# Designing an antibody Fv against sucrose-6-phosphate hydrolase

Arginine, with its long arm and flat, positively charged tip, is the signature residue of this site. It recurs across the strands and loops of the target, a sequence from the sucrose-6-phosphate hydrolase of Hydrogenibacillus schlegelii.

Target sequence: MAVTRGDRLEIDLTFDVARSTAHRFGIDVRASSNRRERTRLLYDRRARRFRFDRSRSGIVGGVREVSLSAERLRLHLFIDRSSVELFVNDGERSFTARVYPDPGSDGVLIFAEGGAVVVESMRVWRLKNIWAGMLH

Starting design: VH: EVQLQQSGAELVRPGALVKLSCKASGFTLTDYGVHWVKQRPEQGLELIGWIDPAEGEIIYDPKFQDKASITADTSSNTAYLQLSSLTSEDTAVYYCARTGKGLAYYWGQGTTLTVSS VL: DIKMTQSPSSMSASLGESVTITCKASRDDDIYVSWYQQKPWKSPKTLIYYDDSLADGVPSRFSGSGSGQDYSLTISSLESDDTATYYCLQVYGDTQTFGSGTKLELK

Structure prediction before any mutation:
């Protein structure tokens, strides 16, 4: 499900895992219009693993995984063109990585596999490039 | 326009060291990853490794871990491949490539390396 | 070990025919495949990326398909300019593995 577009965003997204029936779900950022390029943030409920997957975002490799069991999943993301920073469940896990998508890949989508996902809340803010104004 | 201009052909002796260059134009090197690919005469393509110039992360294919050294100079917008302890098996064309739509999308013209006694 | 099995190693075909080149990936999840064309003395040229997305400037008679471990490149309405060697590439995590190549010749 397409949510918004942007390459400089702050996103605060909470899933109600206990009420969700999907086996795998999450959010794609920096997605192309045909969704084949993307940075994928995925929770696998059966495996109890969270995955930060940038392997379709212009780089060799870039899949990072951690064990995670949760009844609520809060994803707090900061996207700044080629940078994605993520805090999971108030910092219980964190990820920071570079991504290298085509500049036109700015889609943001929620996905679910094998059932439905319950989104408890989602907020999106557009960010400015503050470094452009600080060096004189 | 996106371009990768590779250094010219090299003829070197066994045991020597060579450093090949890949100069980027039309984009900033730190905004993309750069891959190096080897192709021996009449053979297929082999990944050597890649570099993320912004973070300095470098990944090598295990076959090249002790053979290759990949670096980048962001001030000159240039990536480098250094090959050491050269043998006849290192005689090949070496390509650099940048990401774009998928991996290894924009290719350099290749550099021919000949290792000859 | 990551392996990409490409077949056939070579083929001949006539102008106007369709041909299919296949690659079998060693992994069936979280991978994608790209396809490249290489003419003698030239750099590889990207044809297909992310399994089935057509690269810019590539004619629509080239198409990619596949899922799981089985991937193919189809060239319809063959032209003489299609004489080349074709390579697939499997991408899984930090690992890329090229197929061995398929040399296509027009009769």
């Amino acid at each position: 499900m397409a949510v918004t577009r942007g390459d400089r965003l702050e996103i605060d997204l909470t899933f109600d895992v206990a009420r969700s029936t999907a086996h795998r779900f999450g959010i794609d950022v920096r997605a192309s219009s045909n969704r084949r390029e993307r940075t994928r943030l995925l929770y696998d409920r059966r495996a109890r693993r969270f995955r930060f997957d940038r392997s379709r975002s212009g780089i060799v490799g870039g899949v990072r995984e951690v064990s995670l069991s949760a009844e609520r999943l809060r994803l707090h993301l900061f996207i700044d063109r080629s940078s994605v920073e993520l805090f999971v469940n108030d910092g219980e896990r964190s990820f920071t990585a570079r991504v290298y998508p085509d500049p036109g890949s700015d889609g943001v989508l929620i996905f679910a596999e094998g059932g439905a996902v319950v989104v408890e809340s989602m907020r999106v803010w557009r960010l400015k490039n503050i470094w452009a104004g600080m060096l004189h | 326009e996106v371009q990768l201009q590779q250094s010219g052909a090299e003829l070197v002796r066994p045991g020597a060291l060579v450093k090949l260059s890949c100069k980027a134009s039309g984009f900033t090197l730190t905004d993309y990853g750069v891959h190096w690919v080897k192709q021996r005469p009449e053979q297929g393509l082999e990944l050597i490794g890649w570099i993320d110039p912004a973070e300095g992360e470098i990944i090598y294919d295990p076959k090249f871990q002790d053979k290759a050294s990949i670096t980048a100079d962001t001030s000159s917008n240039t990536a480098y491949l250094q090959l050491s302890s050269l043998t006849s098996e290192d005689t090949a064309v070496y390509y650099c490539a940048r990401t774009g739509k998928g991996l290894a999308y924009y290719w350099g013209q290749g550099t021919t390396l000949t290792v000859s006694s | 070990d990551i392996k990409m099995t490409q077949s056939p190693s070579s083929m001949s075909a006539s102008l106007g025919e369709s041909v299919t080149i296949t690659c079998k990936a060693s992994r069936d999840d979280d991978i994608y495949v790209s396809w490249y064309q290489q003419k003698p003395w030239k750099s590889p040229k990207t044809l297909i990326y992310y399994d089935d997305s057509l690269a810019d400037g590539v004619p629509s008679r080239f198409s990619g398909s596949g899922s799981g471990q089985d991937y193919s490149l189809t060239i319809s309405s063959l032209e003489s300019d299609d004489t080349a060697t074709y390579y697939c590439l499997q991408v899984y995590g930090d690992t890329q593995t090229f197929g061995s190549g398929t040399k296509l010749e027009l009769k």

Binder residues are marked VH or VL, and all others belong to the target. Numbering runs sequentially along each chain and follows no antibody scheme. Every structure and outcome here comes from computation, with nothing measured in an assay.

## 1. VH position 104

The first replacement is A to P at position 104, in CDR-H3. The starting design has no reliable pose, so the alanine's contacts are unknown.

Predicted affinity goes up, and this variant becomes the running best. The proline makes no lasting contact with the target. It may act indirectly, by restricting the shape of the loop.

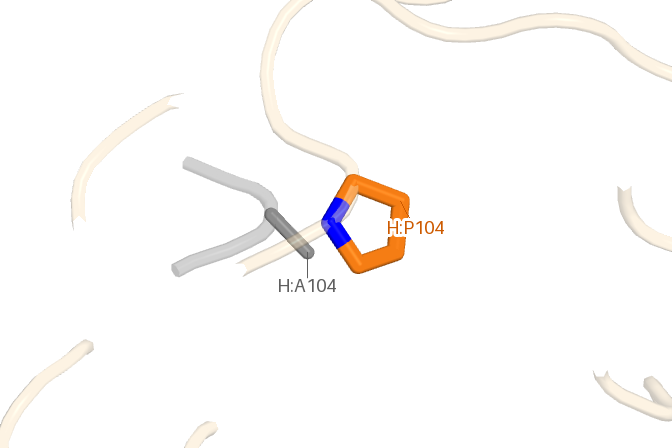
VH A to P at position 104, with the old side chain gray and the new one orange; target residues, blue in the close-ups, are too distant to appear. Each close-up shows one of several predicted models, with close polar atoms joined by dashes; only those that persist from model to model count as bonds in the text.

## 2. VH position 101

Next comes K to H at position 101, in CDR-H3. The lysine forms a salt bridge with the target's D102.

This binder is predicted to bind more weakly than the running best and is set aside. It has no dependable pose. Histidine is shorter and mostly uncharged, which may suit this spot less well.

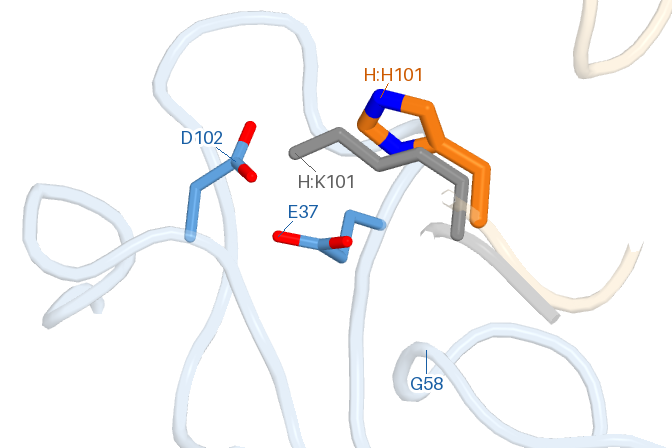
VH K to H at position 101, with target E37, G58 and D102.

## 3. VL position 93

Consider G to L at position 93, in CDR-L3. The glycine's backbone hydrogen-bonds to the backbone of G61.

With this replacement, binding should strengthen in the model, and the variant becomes the running best. Leucine packs against R51 and V63, and the pose shifts. VH Y32 gains contact with I59, while VH D52 pairs with R54 and takes over from VH W50 against V60. The added nonpolar surface probably helps, though the new pose may contribute too.

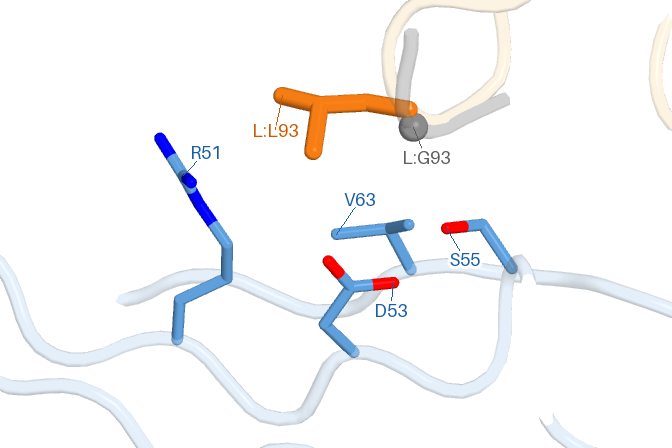
VL G to L at position 93, with the old binder laid onto the new pose and target R51, D53, S55 and V63.

## 4. VL position 32

In CDR-L1, the replacement is Y to S at position 32. The tyrosine lies against R56 and hydrogen-bonds to the backbone of S55.

The change is predicted to reduce affinity and is not kept. Serine only grazes R56. VL D51 pairs with that arginine, but VH E57 loses its salt bridge to R54, and VL D30 comes near the like-charged D53. The cost may lie in these wider changes as much as in the missing ring.

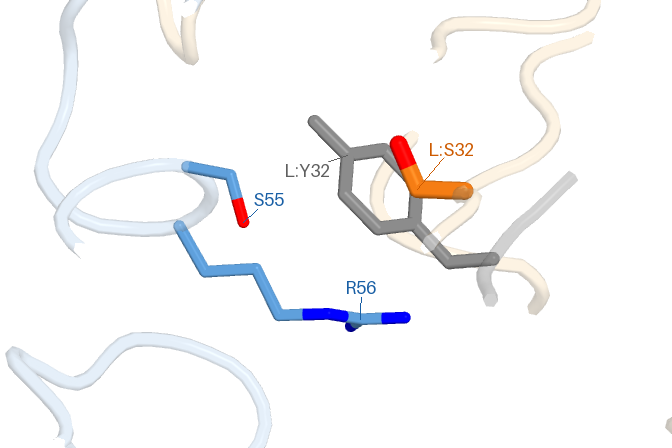
VL Y to S at position 32, with target S55 and R56.

## 5. VH position 57

This variant carries E to Y at position 57, in CDR-H2. The glutamate forms salt bridges with R54 and R64.

Predicted affinity stays about the same, so the running best stands. Tyrosine rests on G62. VH E55 replaces VH D52 as a partner for R54, and VH H35 and W50 settle against V60. This reshuffling plausibly offsets the lost charge pairing.

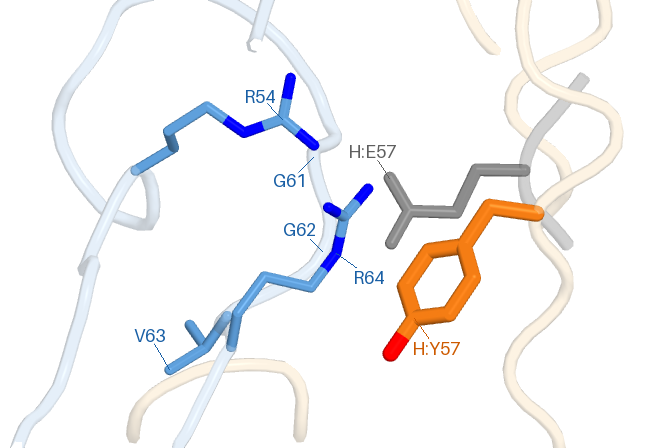
VH E to Y at position 57, with target R54, G61, G62, V63 and R64.

## 6. VL position 94

Now take D to N at position 94, in CDR-L3. The aspartate touches G62 and V63 and hydrogen-bonds to the V63 backbone.

The model has this binder binding more strongly than the running best, which it replaces. Asparagine keeps the hydrogen bond and the packing on V63, and VL D30 no longer sits close to the like-charged E113. The aspartate had no salt bridge, so a neutral group of similar shape may do its job at a lower cost in shedding water.

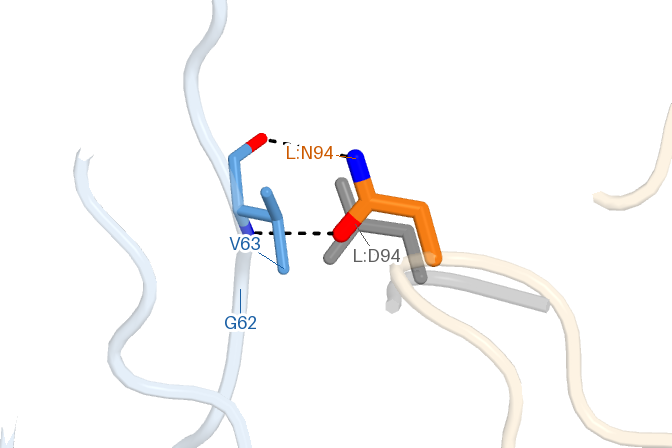
VL D to N at position 94, with target G62 and V63.

## 7. VH position 31 and VL position 30

Two replacements come together: D to N at position 31 of VH, and D to E at position 30 of VL. VH D31 brushes I59 and Y100, while VL D30 forms salt bridges with R24 and R51.

Predicted binding persists essentially unchanged, and neither is adopted. VH N31 stays peripheral, skimming R98 and Y100. VL E30 keeps the salt bridges and adds packing on R24. Preserved charge pairing fits the result, although the separate effects are unknown.

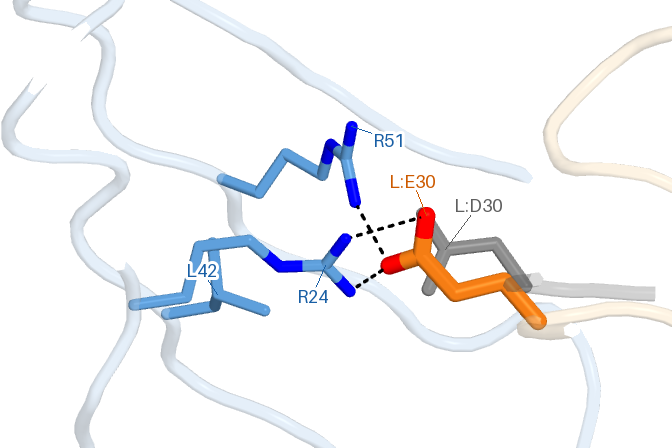
VL D to E at position 30, with target R24, L42 and R51.

## 8. VL position 32

Here the replacement is Y to E at position 32. The tyrosine still contacts R56 and the S55 backbone.

The change is computed to be roughly affinity-neutral, and tyrosine stays. Glutamate packs along R56 and forms a salt bridge with it, and VL D51 also pairs with R56. Charge attraction seems to compensate for the lost ring and hydrogen bond.

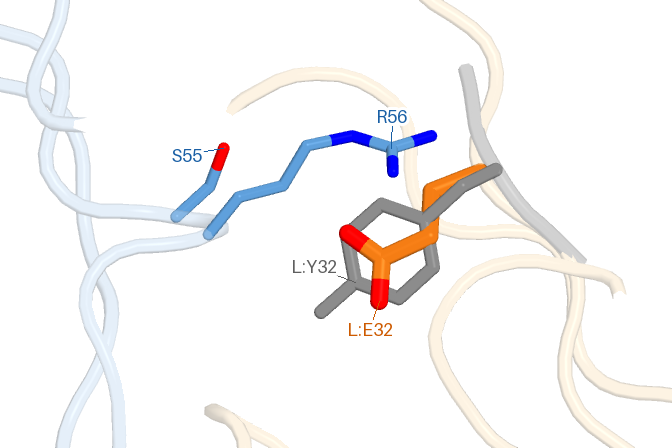
VL Y to E at position 32, with target S55 and R56.

## 9. VL position 94

The next variant has N to K at position 94. The asparagine packs on V63 and hydrogen-bonds to its backbone.

Predicted affinity falls sharply, and the variant is dropped. No reliable pose emerges. A long, positive side chain is probably ill suited both to a close backbone contact and to an arginine-rich surface.

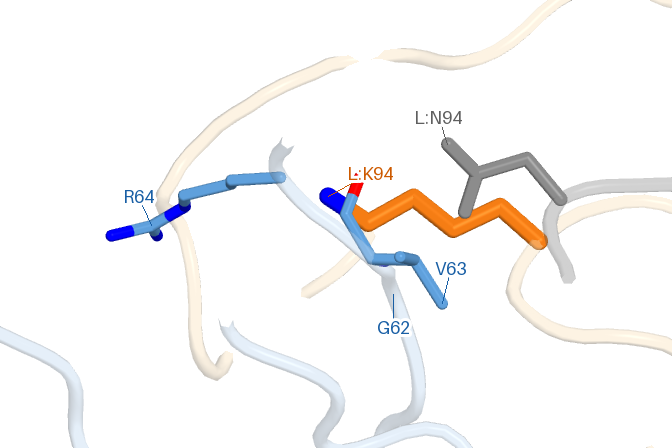
VL N to K at position 94, with the variant laid onto the earlier pose and target G62, V63 and R64.

## 10. VL position 30

Consider D to N at position 30, in CDR-L1. The aspartate pairs with R24 and R51.

This binder is expected to bind more weakly than the running best and is discarded. Asparagine hydrogen-bonds to E113, but the salt bridges disappear. Since glutamate preserved them in variant 7, negative charge appears to be what matters here.

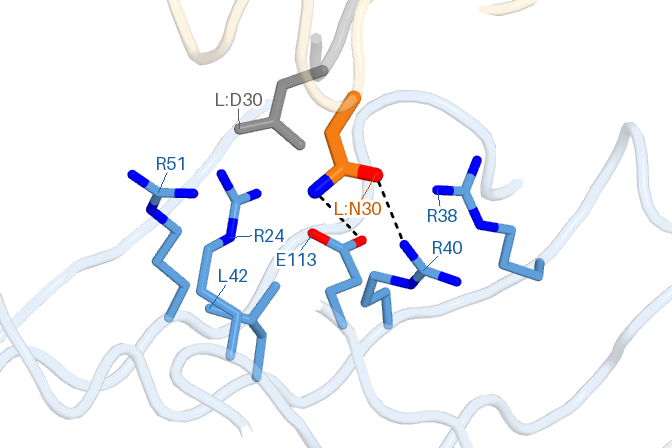
VL D to N at position 30, with target R24, R38, R40, L42, R51 and E113.

## 11. VH position 102

In CDR-H3, the replacement is G to K at position 102. The glycine hydrogen-bonds, backbone to backbone, with G58 and I59.

Modelled binding weakens greatly, so glycine stays. The variant has no trustworthy pose. Such close backbone pairing may leave no room for a long side chain, or may need a conformation that glycine adopts most easily.

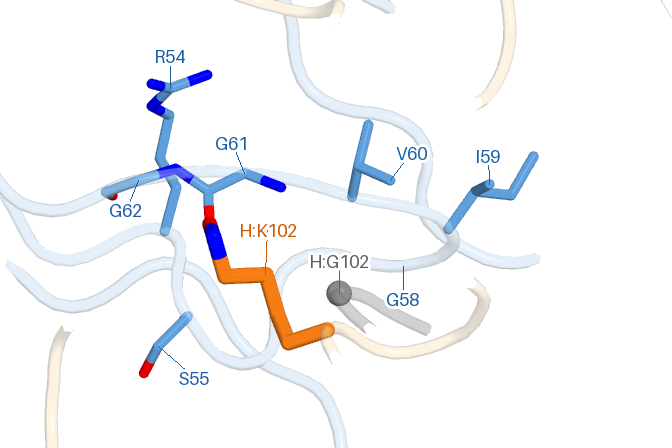
VH G to K at position 102, with target R54, S55 and G58 through G62.

## 12. VL position 93

This variant carries L to V at position 93. The leucine packs against R51 and V63.

The change is predicted to be about affinity-neutral, and leucine is retained. Valine touches V63 but no longer reaches R51, suggesting that V63 is the more important partner. Elsewhere, VH W50 gains a hydrogen bond to the G61 backbone, and VH K101 loses its salt bridge to D102. That bridge alone may therefore not explain variant 2.

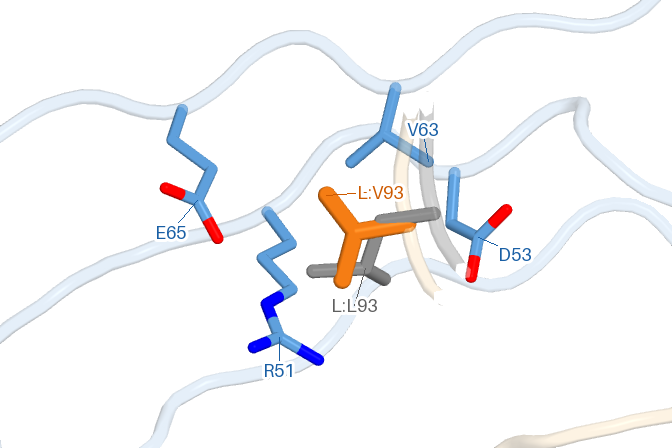
VL L to V at position 93, with target R51, D53, V63 and E65.

## 13. VL position 94

Now take N to V at position 94, where asparagine contacts V63 and hydrogen-bonds to its backbone.

Predicted affinity drops steeply, and the running best is unchanged. Valine still packs on V63, but the hydrogen bond is gone, as are the salt bridges from VH E57 to R64 and from VL D30 to R51. Taken with aspartate and lysine, this suggests that a short polar side chain here holds the surrounding interface in register.

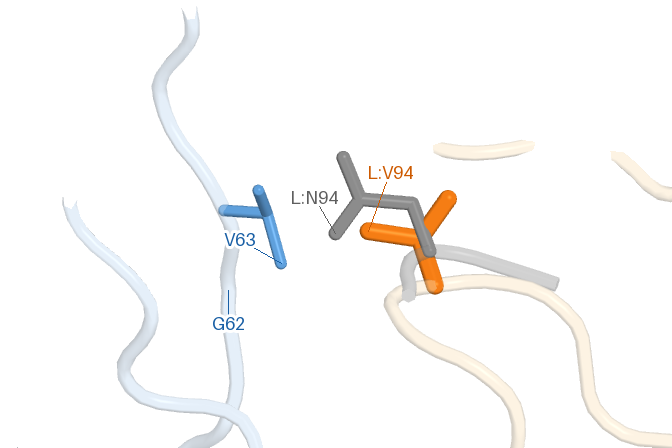
VL N to V at position 94, with target G62 and V63.

## 14. VH position 99 and VL position 51

This variant combines T to A at position 99 of VH with D to G at position 51 of VL. The threonine packs on V60, and the aspartate forms a salt bridge with R36.

The binder is predicted to bind more strongly than the running best, and both replacements are carried forward. VH A99 contacts I59 as well as V60, while VL G51 has no stable contact. VH G100 gains a backbone hydrogen bond with I59, and VH D52 a hydrogen bond to Y100. A smaller side chain may let CDR-H3 sit closer, but neither replacement can be credited alone.

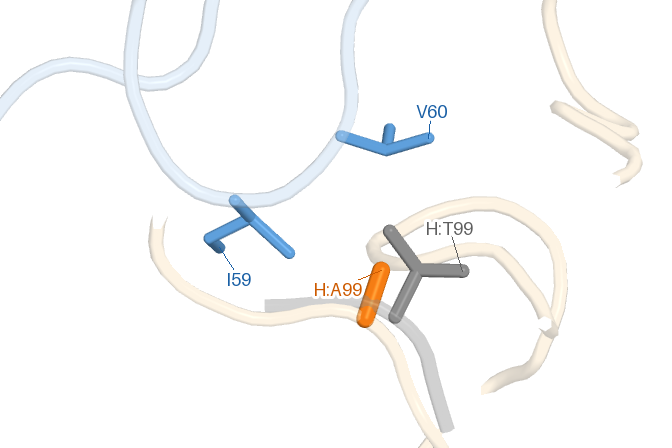
VH T to A at position 99, with target I59 and V60.

## 15. VL positions 50 and 53

In CDR-L2, Y to P at position 50 accompanies S to D at position 53. The tyrosine packs against R36, E37 and R56, while the serine just reaches R36.

Binding should weaken greatly in the model, and the pair is rejected. Neither new residue keeps a steady contact. VH D52 loses V60 and Y100, and VH E55 loses its hydrogen bond to the R98 backbone. Removing the broad ring is a plausible cause, though the replacements are not tested separately.

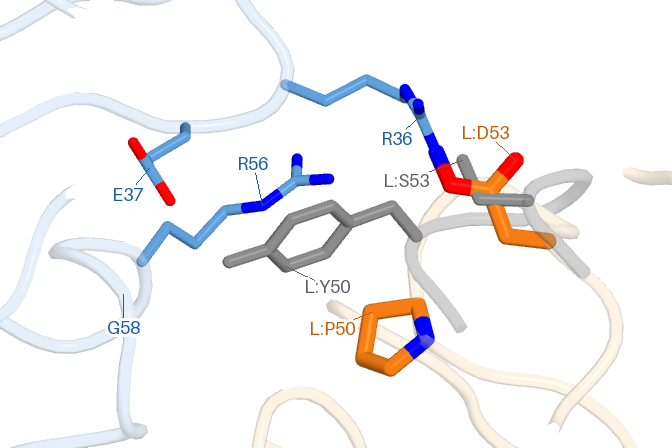
VL Y to P at position 50 and S to D at position 53, with target R36, E37, R56 and G58.

## 16. VL position 32

Y to S at position 32 returns, now on the current running best. The tyrosine again contacts R56 and the S55 backbone.

This time the change is roughly affinity-neutral in the prediction, and it is not adopted. Serine again only grazes R56, but VL D30 gains a salt bridge with R40, and the losses elsewhere in variant 4 do not recur. The ring's value apparently depends on the rest of the binder.

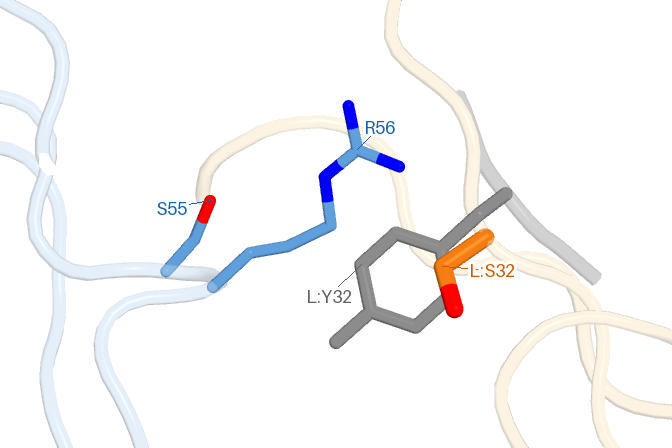
VL Y to S at position 32 in the updated binder, with target S55 and R56.

## 17. VH positions 54 and 55

In CDR-H2, A to E at position 54 comes with E to D at position 55. The alanine packs on R98. The glutamate pairs with R64, packs on A97 and R98, and hydrogen-bonds to the R98 backbone.

Predicted affinity goes down, and the pair is not kept. VH E54 takes over the contacts with A97 and R98, while VH D55 retains only the R64 salt bridge. VH D52 loses V60 and Y100, and VH E57 loses R54. This disturbance of the loop's other contacts may explain the decline.

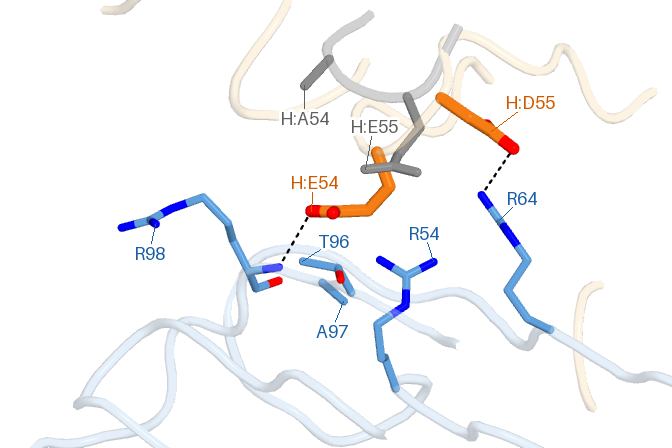
VH A to E at position 54 and E to D at position 55, with the old binder laid onto the new pose and target R54, R64, T96, A97 and R98.

## What the target asks of a binder

The best design overall is variant 14, with VH A99 and P104 and VL G51, L93 and N94. It has a confidently modelled interface and is predicted to bind far better than the starting design.

Final design: VH: EVQLQQSGAELVRPGALVKLSCKASGFTLTDYGVHWVKQRPEQGLELIGWIDPAEGEIIYDPKFQDKASITADTSSNTAYLQLSSLTSEDTAVYYCARAGKGLPYYWGQGTTLTVSS VL: DIKMTQSPSSMSASLGESVTITCKASRDDDIYVSWYQQKPWKSPKTLIYYGDSLADGVPSRFSGSGSGQDYSLTISSLESDDTATYYCLQVYLNTQTFGSGTKLELK

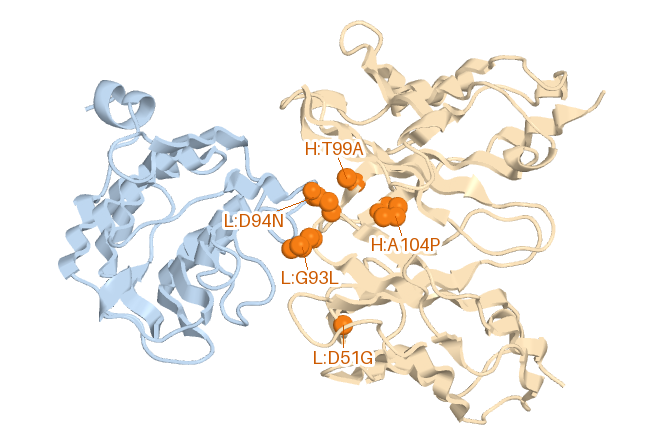
The final complex, with the target pale blue, the binder pale orange and side chains that differ from the start as orange spheres.

The predictions favor close backbone pairing between VH 100 to 102 and the target's G58 and I59. Glycine suits VH 102 and lysine VH 101, while alanine at VH 99 fits against I59 and V60. Proline at VH 104 appears to help without touching the target. At V63, the favored combination is leucine or valine at VL 93 and a short, neutral hydrogen-bonding residue, asparagine, at VL 94.

Acidic side chains meet the surrounding arginines. VL 30 favors a negative charge toward R24 and R51, and VH D52, E55 and E57 engage R54 and R64, though position 57 tolerates tyrosine. VL Y50 covers R36, E37 and R56, while VL 32 is more forgiving.

The predictions argue against lysine at VH 102, histidine at VH 101, lysine or valine at VL 94, and neutralizing VL 30. They also disfavor the paired replacements tried in CDR-L2 and CDR-H2. Even on this arginine-rich surface, an added acid is no guarantee of better predicted binding.